# Side-chain changes in a minibinder against TonB

A tryptophan, the only one in the target chain, lies at a site made of hydrophobic strand residues, loops and scattered charges. The target was the energy transducer TonB from Saccharicrinis aurantiacus, and the binder was a helical protein of 75 residues. Binding was never measured, and every structure and outcome described here was computed.

Target sequence: MKNFLLFIYFLAYSSLAYAQADSAYIIVDKVPVLKQNNGKVQKAINKALQYPFADMIAQIEGEVLVSFVITSEGIMSDIEVVEGLTETLNKEALRAVLLLKKWKPGKLDGELVNTRLTIPVHFKLSAEQHDLANKLKPMYSNGKNPLFVLDNKKVNGLSEIEYFNVRSIRVIKGEKATLLFGSDARDGVVVIETKRGTYPQYQMY

Starting binder: MDEEEQRFLLELIRKLREKFGDGAEQAAAEIYQYFLFGDGGDKSDFRRFAQRKFQKFPREMRKELRKFLRAILKR

Here is the predicted structure of the unmutated complex.
């Protein structure tokens, strides 16, 4: 008789080892090539990138390093931040990189292989964004807590503005602010309008 | 960067592995990918990245990694 139970253990062990993620090569003869934006990865990222409002106002700049695998079939997998900045910048970097959907796989010794890439996502503010941040920062000085109104809804702080392009910002101070928005506006109101809306049930992807 | 320049830099990475092992290869590969995918328009970001990767390596390895960095920047 055959050792059927040992054979089943061998198959299960082999299947478990096979099911573990295959290693991806970092050094290949030909690196993966993005099929979008004429292969220009940073151009594609910059086109998609949306500067989180809280990070913009805090004037936090720098880069987030995002690592991912391009499989031998040209599919992105195993994406992660390996060197981050803020939680919101990290989430935005991941979102922008995930939009890089079509890839030519890497090649090693004539064969298509899984290739691990690590790329920077650069967060740089324009002069206009710096000017806006400089205008808004004093509203937090001396213990003041301005009210934020985002697309006609009161919000608890800058974190609720994440992932949206800002279309316009207005600052309302004094009695006009409390007249229009009540006592919550005693330190002023920052009224923010977005390009794409902010209702979670309509705008979450 | 053209295909012959890429092959030259990849060969330098392989030589770094042969001399110093997988740690040197990993660092050089990360620097190479940063250059390829990080937009060569701002060399100050690239140099700062490379300096961070070099800091924890022995002097002899850093010397060869700086040669690699100079080879990239000349292209």
């Amino acid at each position: 008789m055959k050792n059927f139970l040992l054979f089943i253990y061998f198959l299960a062990y082999s299947s478990l080892a096979y099911a573990q993620a295959d290693s991806a090569y970092i050094i290949v003869d030909k690196v993966p090539v993005l099929k979008q934006n004429n292969g220009k990865v940073q151009k594609a990222i910059n086109k998609a990138l949306q500067y989180p409002f809280a990070d913009m106002i805090a004037q936090i700049e720098g880069e987030v390093l995002v690592s991912f695998v391009i499989t031998s079939e040209g599919i992105m997998s195993d994406i992660e931040v390996v060197e981050g900045l803020t939680e919101t910048l990290n989430k935005e970097a991941l979102r922008a990189v995930l939009l890089l959907k079509k890839w030519k796989p890497g090649k090693l010794d004539g064969e298509l292989v899984n290739t691990r890439l690590t790329i920077p996502v650069h967060f740089k503010l324009s002069a206009e964004q710096h000017d806006l941040a400089n205008k808004l920062k004093p509203m937090y000085s001396n213990g003041k807590n301005p009210l934020f109104v985002l697309d006609n809804k009161k919000v608890n702080g800058l974190s609720e503005i994440e992932y949206f392009n800002v279309r316009s910002i207005r600052v309302i101070k004094g009695e006009k602010a409390t007249l229009l928005f009540g006592s919550d506006a005693r330190d002023g109101v920052v009224v923010i309008e977005t390009k794409r809306g902010t209702y979670p049930q309509y705008q979450m992807y | 960067m053209d295909e012959e320049e890429q092959r030259f830099l990849l060969e330098l990475i392989r030589k770094l592995r042969e001399k110093f092992g997988d740690g040197a290869e990993q660092a050089a590969a990360e620097i190479y990918q940063y250059f390829l995918f990080g937009d060569g328009g701002d060399k100050s970001d690239f140099r700062r990245f490379a300096q961070r990767k070099f800091q924890k390596f022995p002097r002899e390895m850093r010397k060869e990694l700086r040669k690699f960095l100079r080879a990239i920047l000349k292209r």

In the starting model, binder helix 1 lay against target I27, D29 and K30, helix 2 covered the strand running from R116 to P120, and helix 3 faced E63, L65 and E83. Each step introduced a pair of binder changes into the best design so far.

## Helix 2 and its surroundings

Step 1 combined D39E and F49L, and predicted affinity declined relative to the starting design. Binder loop residue 39 only grazed the target in either form. On helix 3, F49 had rested on target L65, which the smaller leucine hardly reached, so reduced packing may explain the loss.

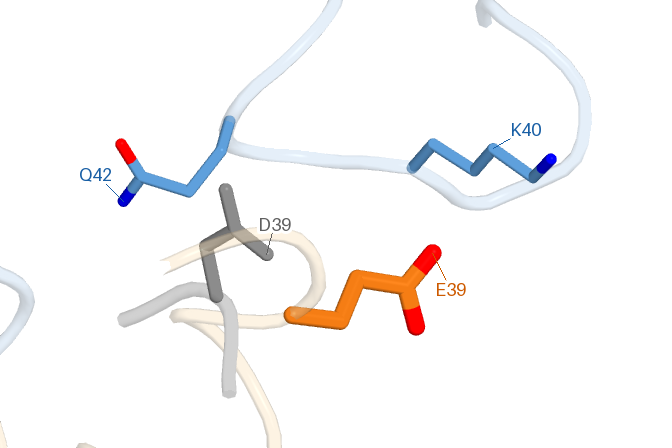
Binder change D39E near target K40 and Q42, with the old side chain gray, the new one orange and target residues blue. Throughout, dashed lines are the polar contacts of just the one model drawn; the text goes by what most predictions agree on, which may be fewer bonds.

In step 2, Q33E with D42E was predicted to destabilize the complex greatly, and no reliable binding pose emerged. Binder Q33 had hydrogen-bonded to the backbone of target I26, R116 and T118 while lying against L117, and binder D42 had formed a salt bridge with target K124. Glutamate lacks the amide hydrogens that glutamine can donate, making Q33E the likelier cause.

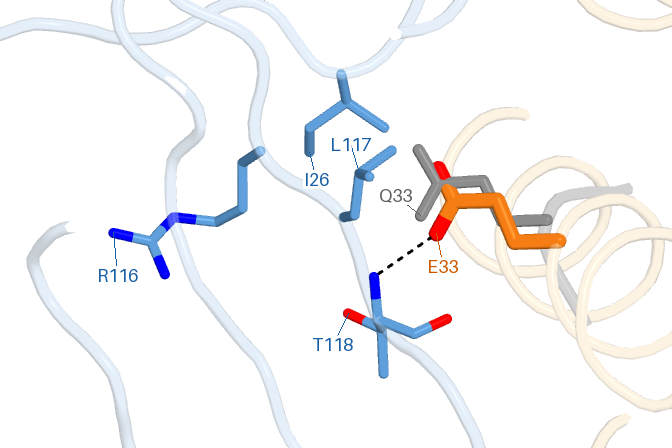
Binder change Q33E with target I26, R116, L117 and T118.

Introduced together in step 3, E25Y and Y34Q loosened predicted binding severely. Binder position 25 stayed against target I27. Binder Y34 had hydrogen-bonded to target E63 and covered E63, L65 and P120, whereas glutamine retained only P120, probably for want of a broad ring. Binder L10 also lost contact with target D29.

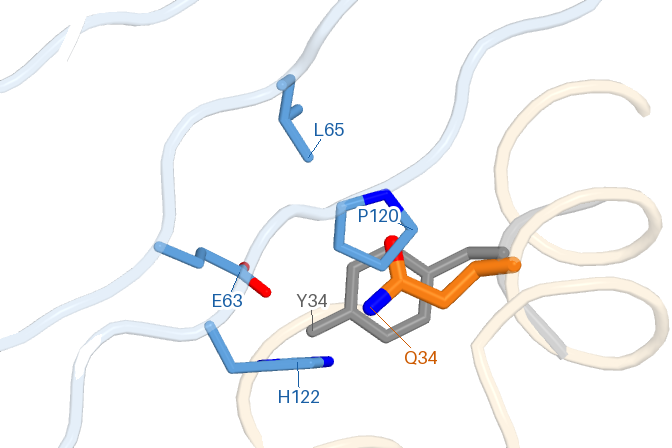
Binder change Y34Q with target E63, L65, P120 and H122.

Step 4, Y34M with D45N, amounted to a downgrade in modelled binding. Methionine kept the packing on target L65 and P120 but had no hydroxyl to offer E63. On helix 3, neutral N45 gave up the salt bridge to target K124, and binder L10 again left target D29. Any of these losses could have contributed.

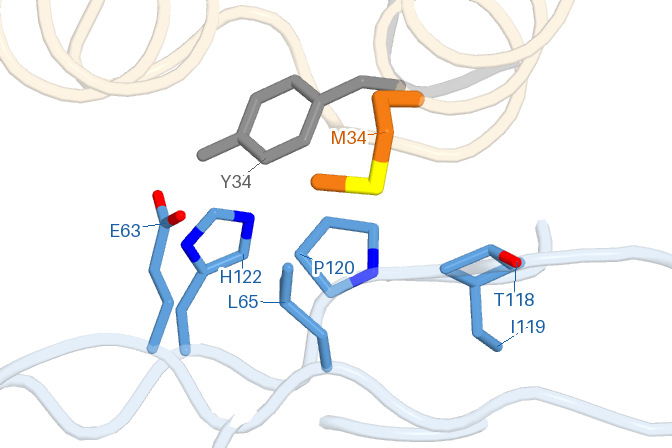
Binder change Y34M with target E63, L65, P120 and H122.

In step 5, F37Y and K56D improved computed affinity, and both were carried forward. Binder Y37 preserved the phenylalanine's packing on target V31, V41, L117 and I119 and its backbone hydrogen bond to Q42. It added a hydrogen bond to the backbone of P32, presumably through the hydroxyl, and binder D39 gained one to the backbone of target K43. Loop position 56 had no lasting contact in either form, which suggested F37Y as the source of the gain without isolating it.

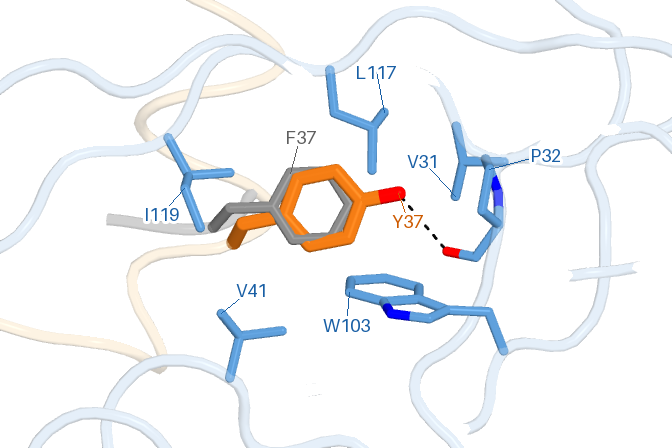
Binder change F37Y among target V31, P32, V41, W103, L117 and I119.

For step 6, the predicted outcome of Y34Q with D45N was a much less stable complex. Glutamine again held only target P120. Binder D45, which by now merely brushed target H122, lost that contact as asparagine, and binder D39 lost interactions with target K40, V41 and Q42. The milder decline in step 4 hinted that methionine replaced the ring better than glutamine, although the backgrounds differed.

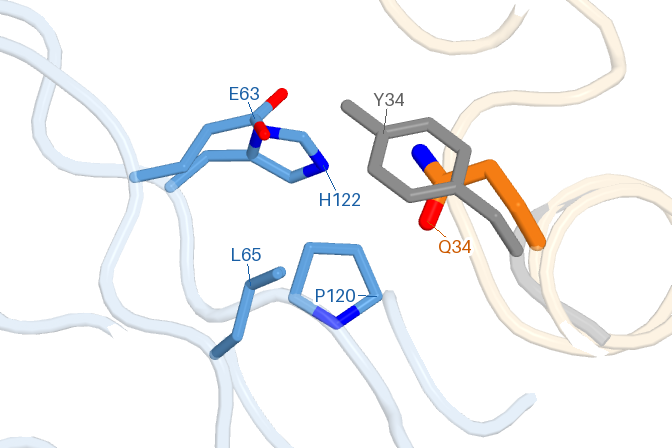
Binder change Y34Q beside target E63, L65, P120 and H122.

## Helix 3 and the preceding loop

Engineered into helix 3 in step 7, R52K and K53Y sharply loosened predicted binding. Binder R52 had bridged target E63 and E83, and binder K53 had also paired with E83. Lysine at 52 reached only E83, while Y53 made no persistent contact. This acidic patch appeared to favor both positive charges, with arginine's wide guanidinium group spanning the glutamates.

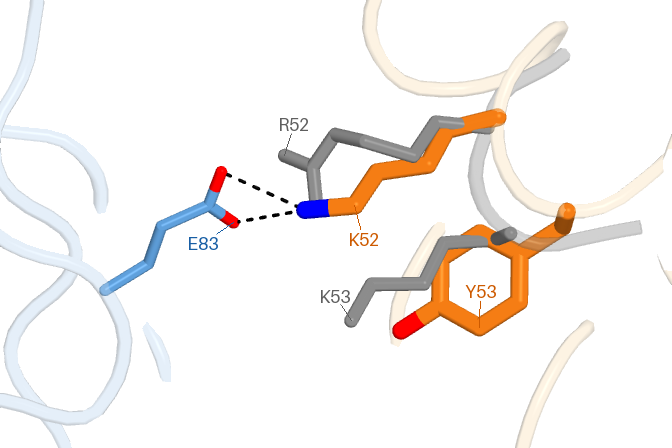
Binder changes R52K and K53Y near target E83, with the old binder superposed on the new pose.

The L36E and D39H pair of step 8 was a predicted downgrade. Binder L36, on helix 2, had packed against target V31, a nonpolar surface that glutamate scarcely touched. Binder D39 had nestled against target K40, V41 and Q42 and hydrogen-bonded to the backbone from V41 to K43, but histidine only skimmed Q42. Binder Q33 also lost its bond to target I26. New contacts from binder Y32 to target V31 and binder G38 to target H122 evidently did not compensate.

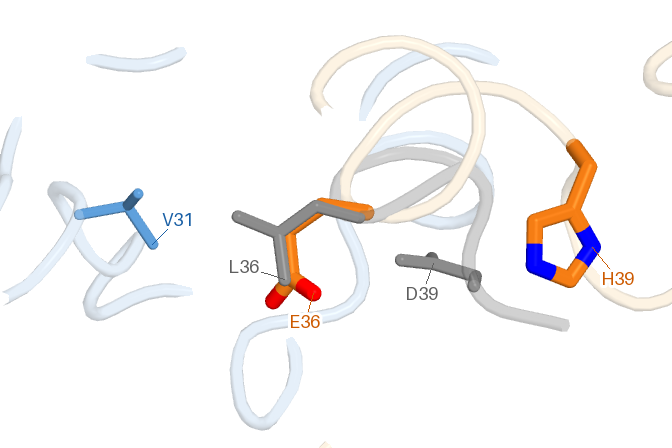
Binder changes D39H and L36E with target V31, the old binder overlaid on the new pose.

With Y37R and F49Y in step 9, computed affinity fell steeply and the binder could not be placed with confidence. Arginine put a charge where binder Y37 had fitted among hydrophobic target V31, V41, L117 and I119, a plausible source of the disruption. The effect of adding a hydroxyl to binder F49, beside target L65, could not be separated from it.

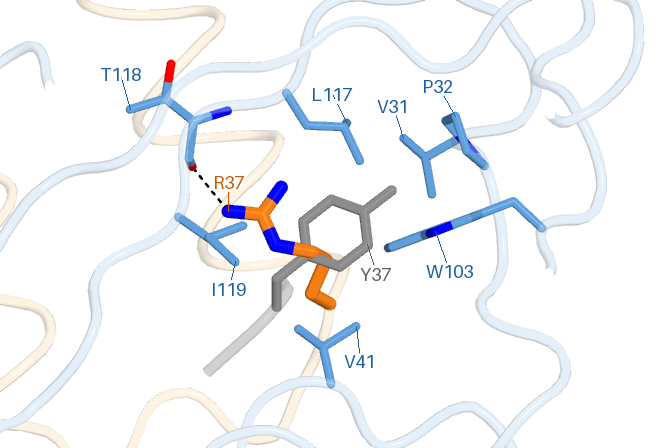
Binder change Y37R among target V31, P32, V41, W103, L117 and I119.

In step 10, Q26D with D39E destabilized the modelled complex. Binder position 26, on helix 2, lost only a marginal contact with target I26. E39 kept its charge but lost the backbone hydrogen bonds to target V41, Q42 and K43, suggesting that aspartate's shorter reach mattered. Binder R52 also lost its salt bridge to target E63, and binder D45 came close to that like-charged residue.

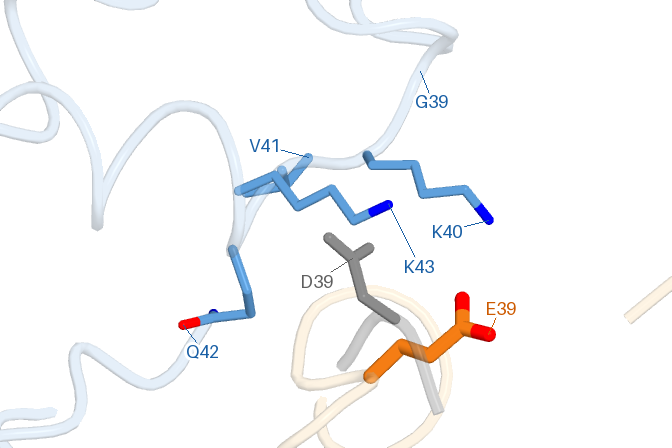
Binder change D39E beside target G39, K40, V41, Q42 and K43.

## Across the helical face

Built into the best design so far in step 11, Q33L and F49L greatly loosened predicted binding and left no dependable pose. Leucine's side chain could not reproduce the hydrogen bonds from binder Q33 to the target backbone. F49L, facing target L65, had accompanied a smaller loss in step 1, so position 33 was again the stronger suspect.

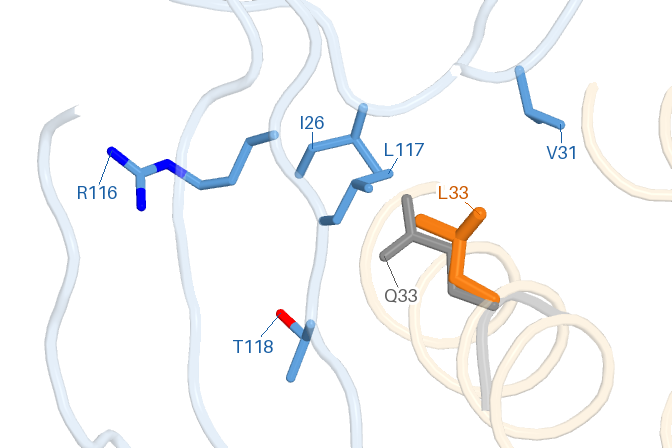
Binder change Q33L with target I26, V31, R116, L117 and T118.

Step 12 paired R14F with R52D and downgraded predicted binding. On helix 1, binder position 14 held no consistent contact before or after in this comparison. Aspartate at 52 abolished the salt bridges to target E63 and E83, as expected of an acid facing acids.

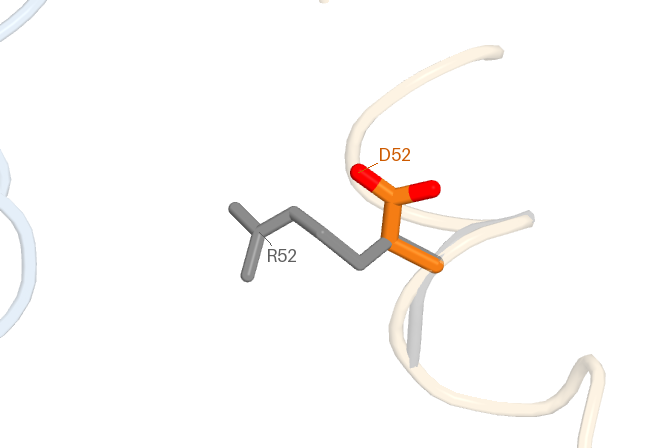
Binder change R52D, with the old binder superposed on the new pose and no target residue near enough to draw.

In step 13, L10I and G38N raised computed affinity, and both were retained. Isoleucine on helix 1 lay against target D29, as leucine had. In the binder loop, G38 had only brushed target Q42, whereas N38 hydrogen-bonded to target H122. That bond offered a reasonable explanation, though neither change was tested alone.

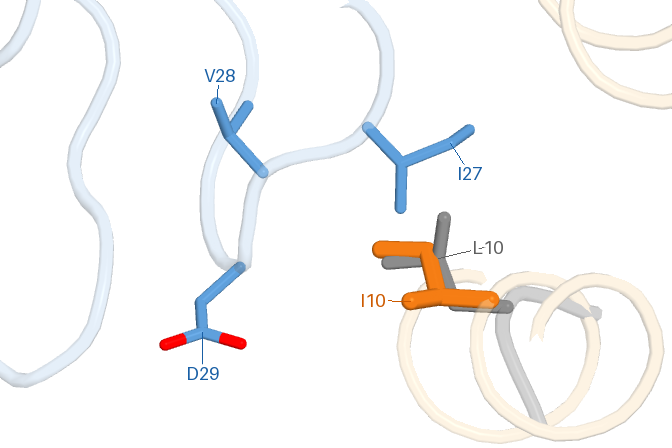
Binder change L10I beside target I27, V28 and D29.

The predicted outcome of step 14, D39R with R52L, was a less stable complex. Binder R39 lost the hydrogen bonds to the target backbone, whose NH groups probably suited a small carboxylate, and uncharged L52 lost the salt bridges to target E63 and E83. Binder N38 gained packing on target P120, apparently too little to offset this.

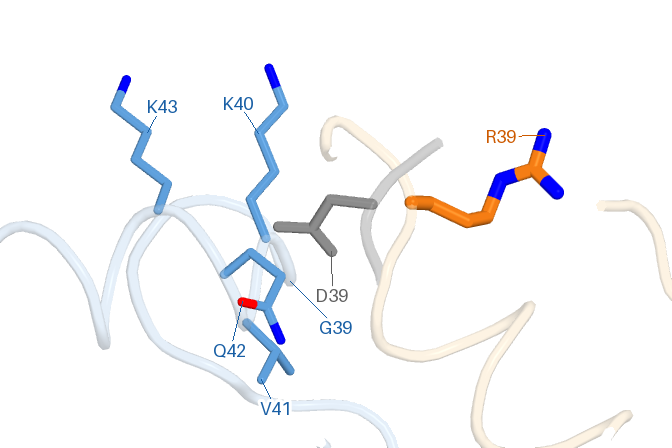
Binder change D39R beside target G39, K40, V41, Q42 and K43.

In step 15, G23E on helix 2 and F46V on helix 3 left predicted binding about the same and were not kept. Neither binder position held a lasting target contact before or after, although binder D39 lost its bond to the backbone of target K43.

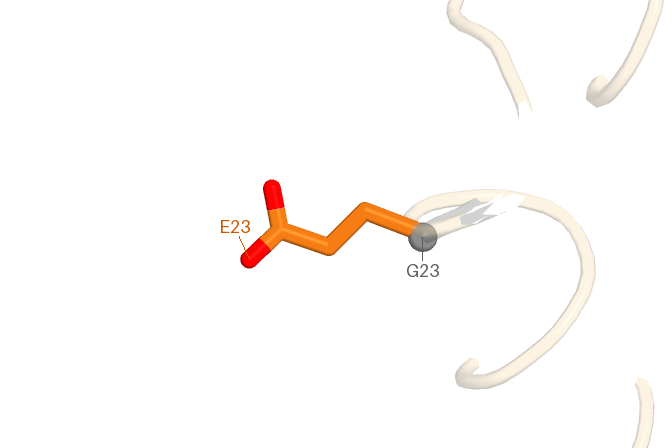
Binder change G23E, with no target residue near enough to draw.

## The complete interface

The best design overall came from step 13 and carried L10I, F37Y, G38N and K56D. It was predicted to bind far better than the starting design, with a confidently modelled interface.

Final binder: MDEEEQRFLIELIRKLREKFGDGAEQAAAEIYQYFLYNDGGDKSDFRRFAQRKFQDFPREMRKELRKFLRAILKR

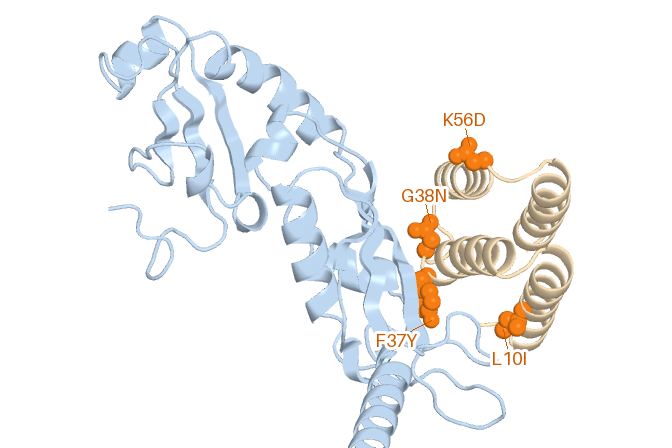
The final complex, with the target pale blue, the binder pale orange and side chains that differ from the start shown as orange spheres.

Because changes came in pairs, the preferences at single positions remained inferences. On binder helix 2, the predictions favored glutamine at 33 for the target's exposed backbone, tyrosine at 34 for E63, L65 and P120, leucine at 36 for V31, and tyrosine at 37 for the hydrophobic pocket beside P32. In the binder loop, they favored asparagine at 38 for target H122 and a short aspartate at 39 for the V41 to K43 backbone. On helix 3, they favored phenylalanine at 49 over target L65, with arginine at 52 and lysine at 53 facing the acidic patch.

The predictions disfavored replacing the amide at 33, removing the ring at 34, placing charge at 36 or 37, enlarging residue 39, and stripping positive charge from 52 or 53.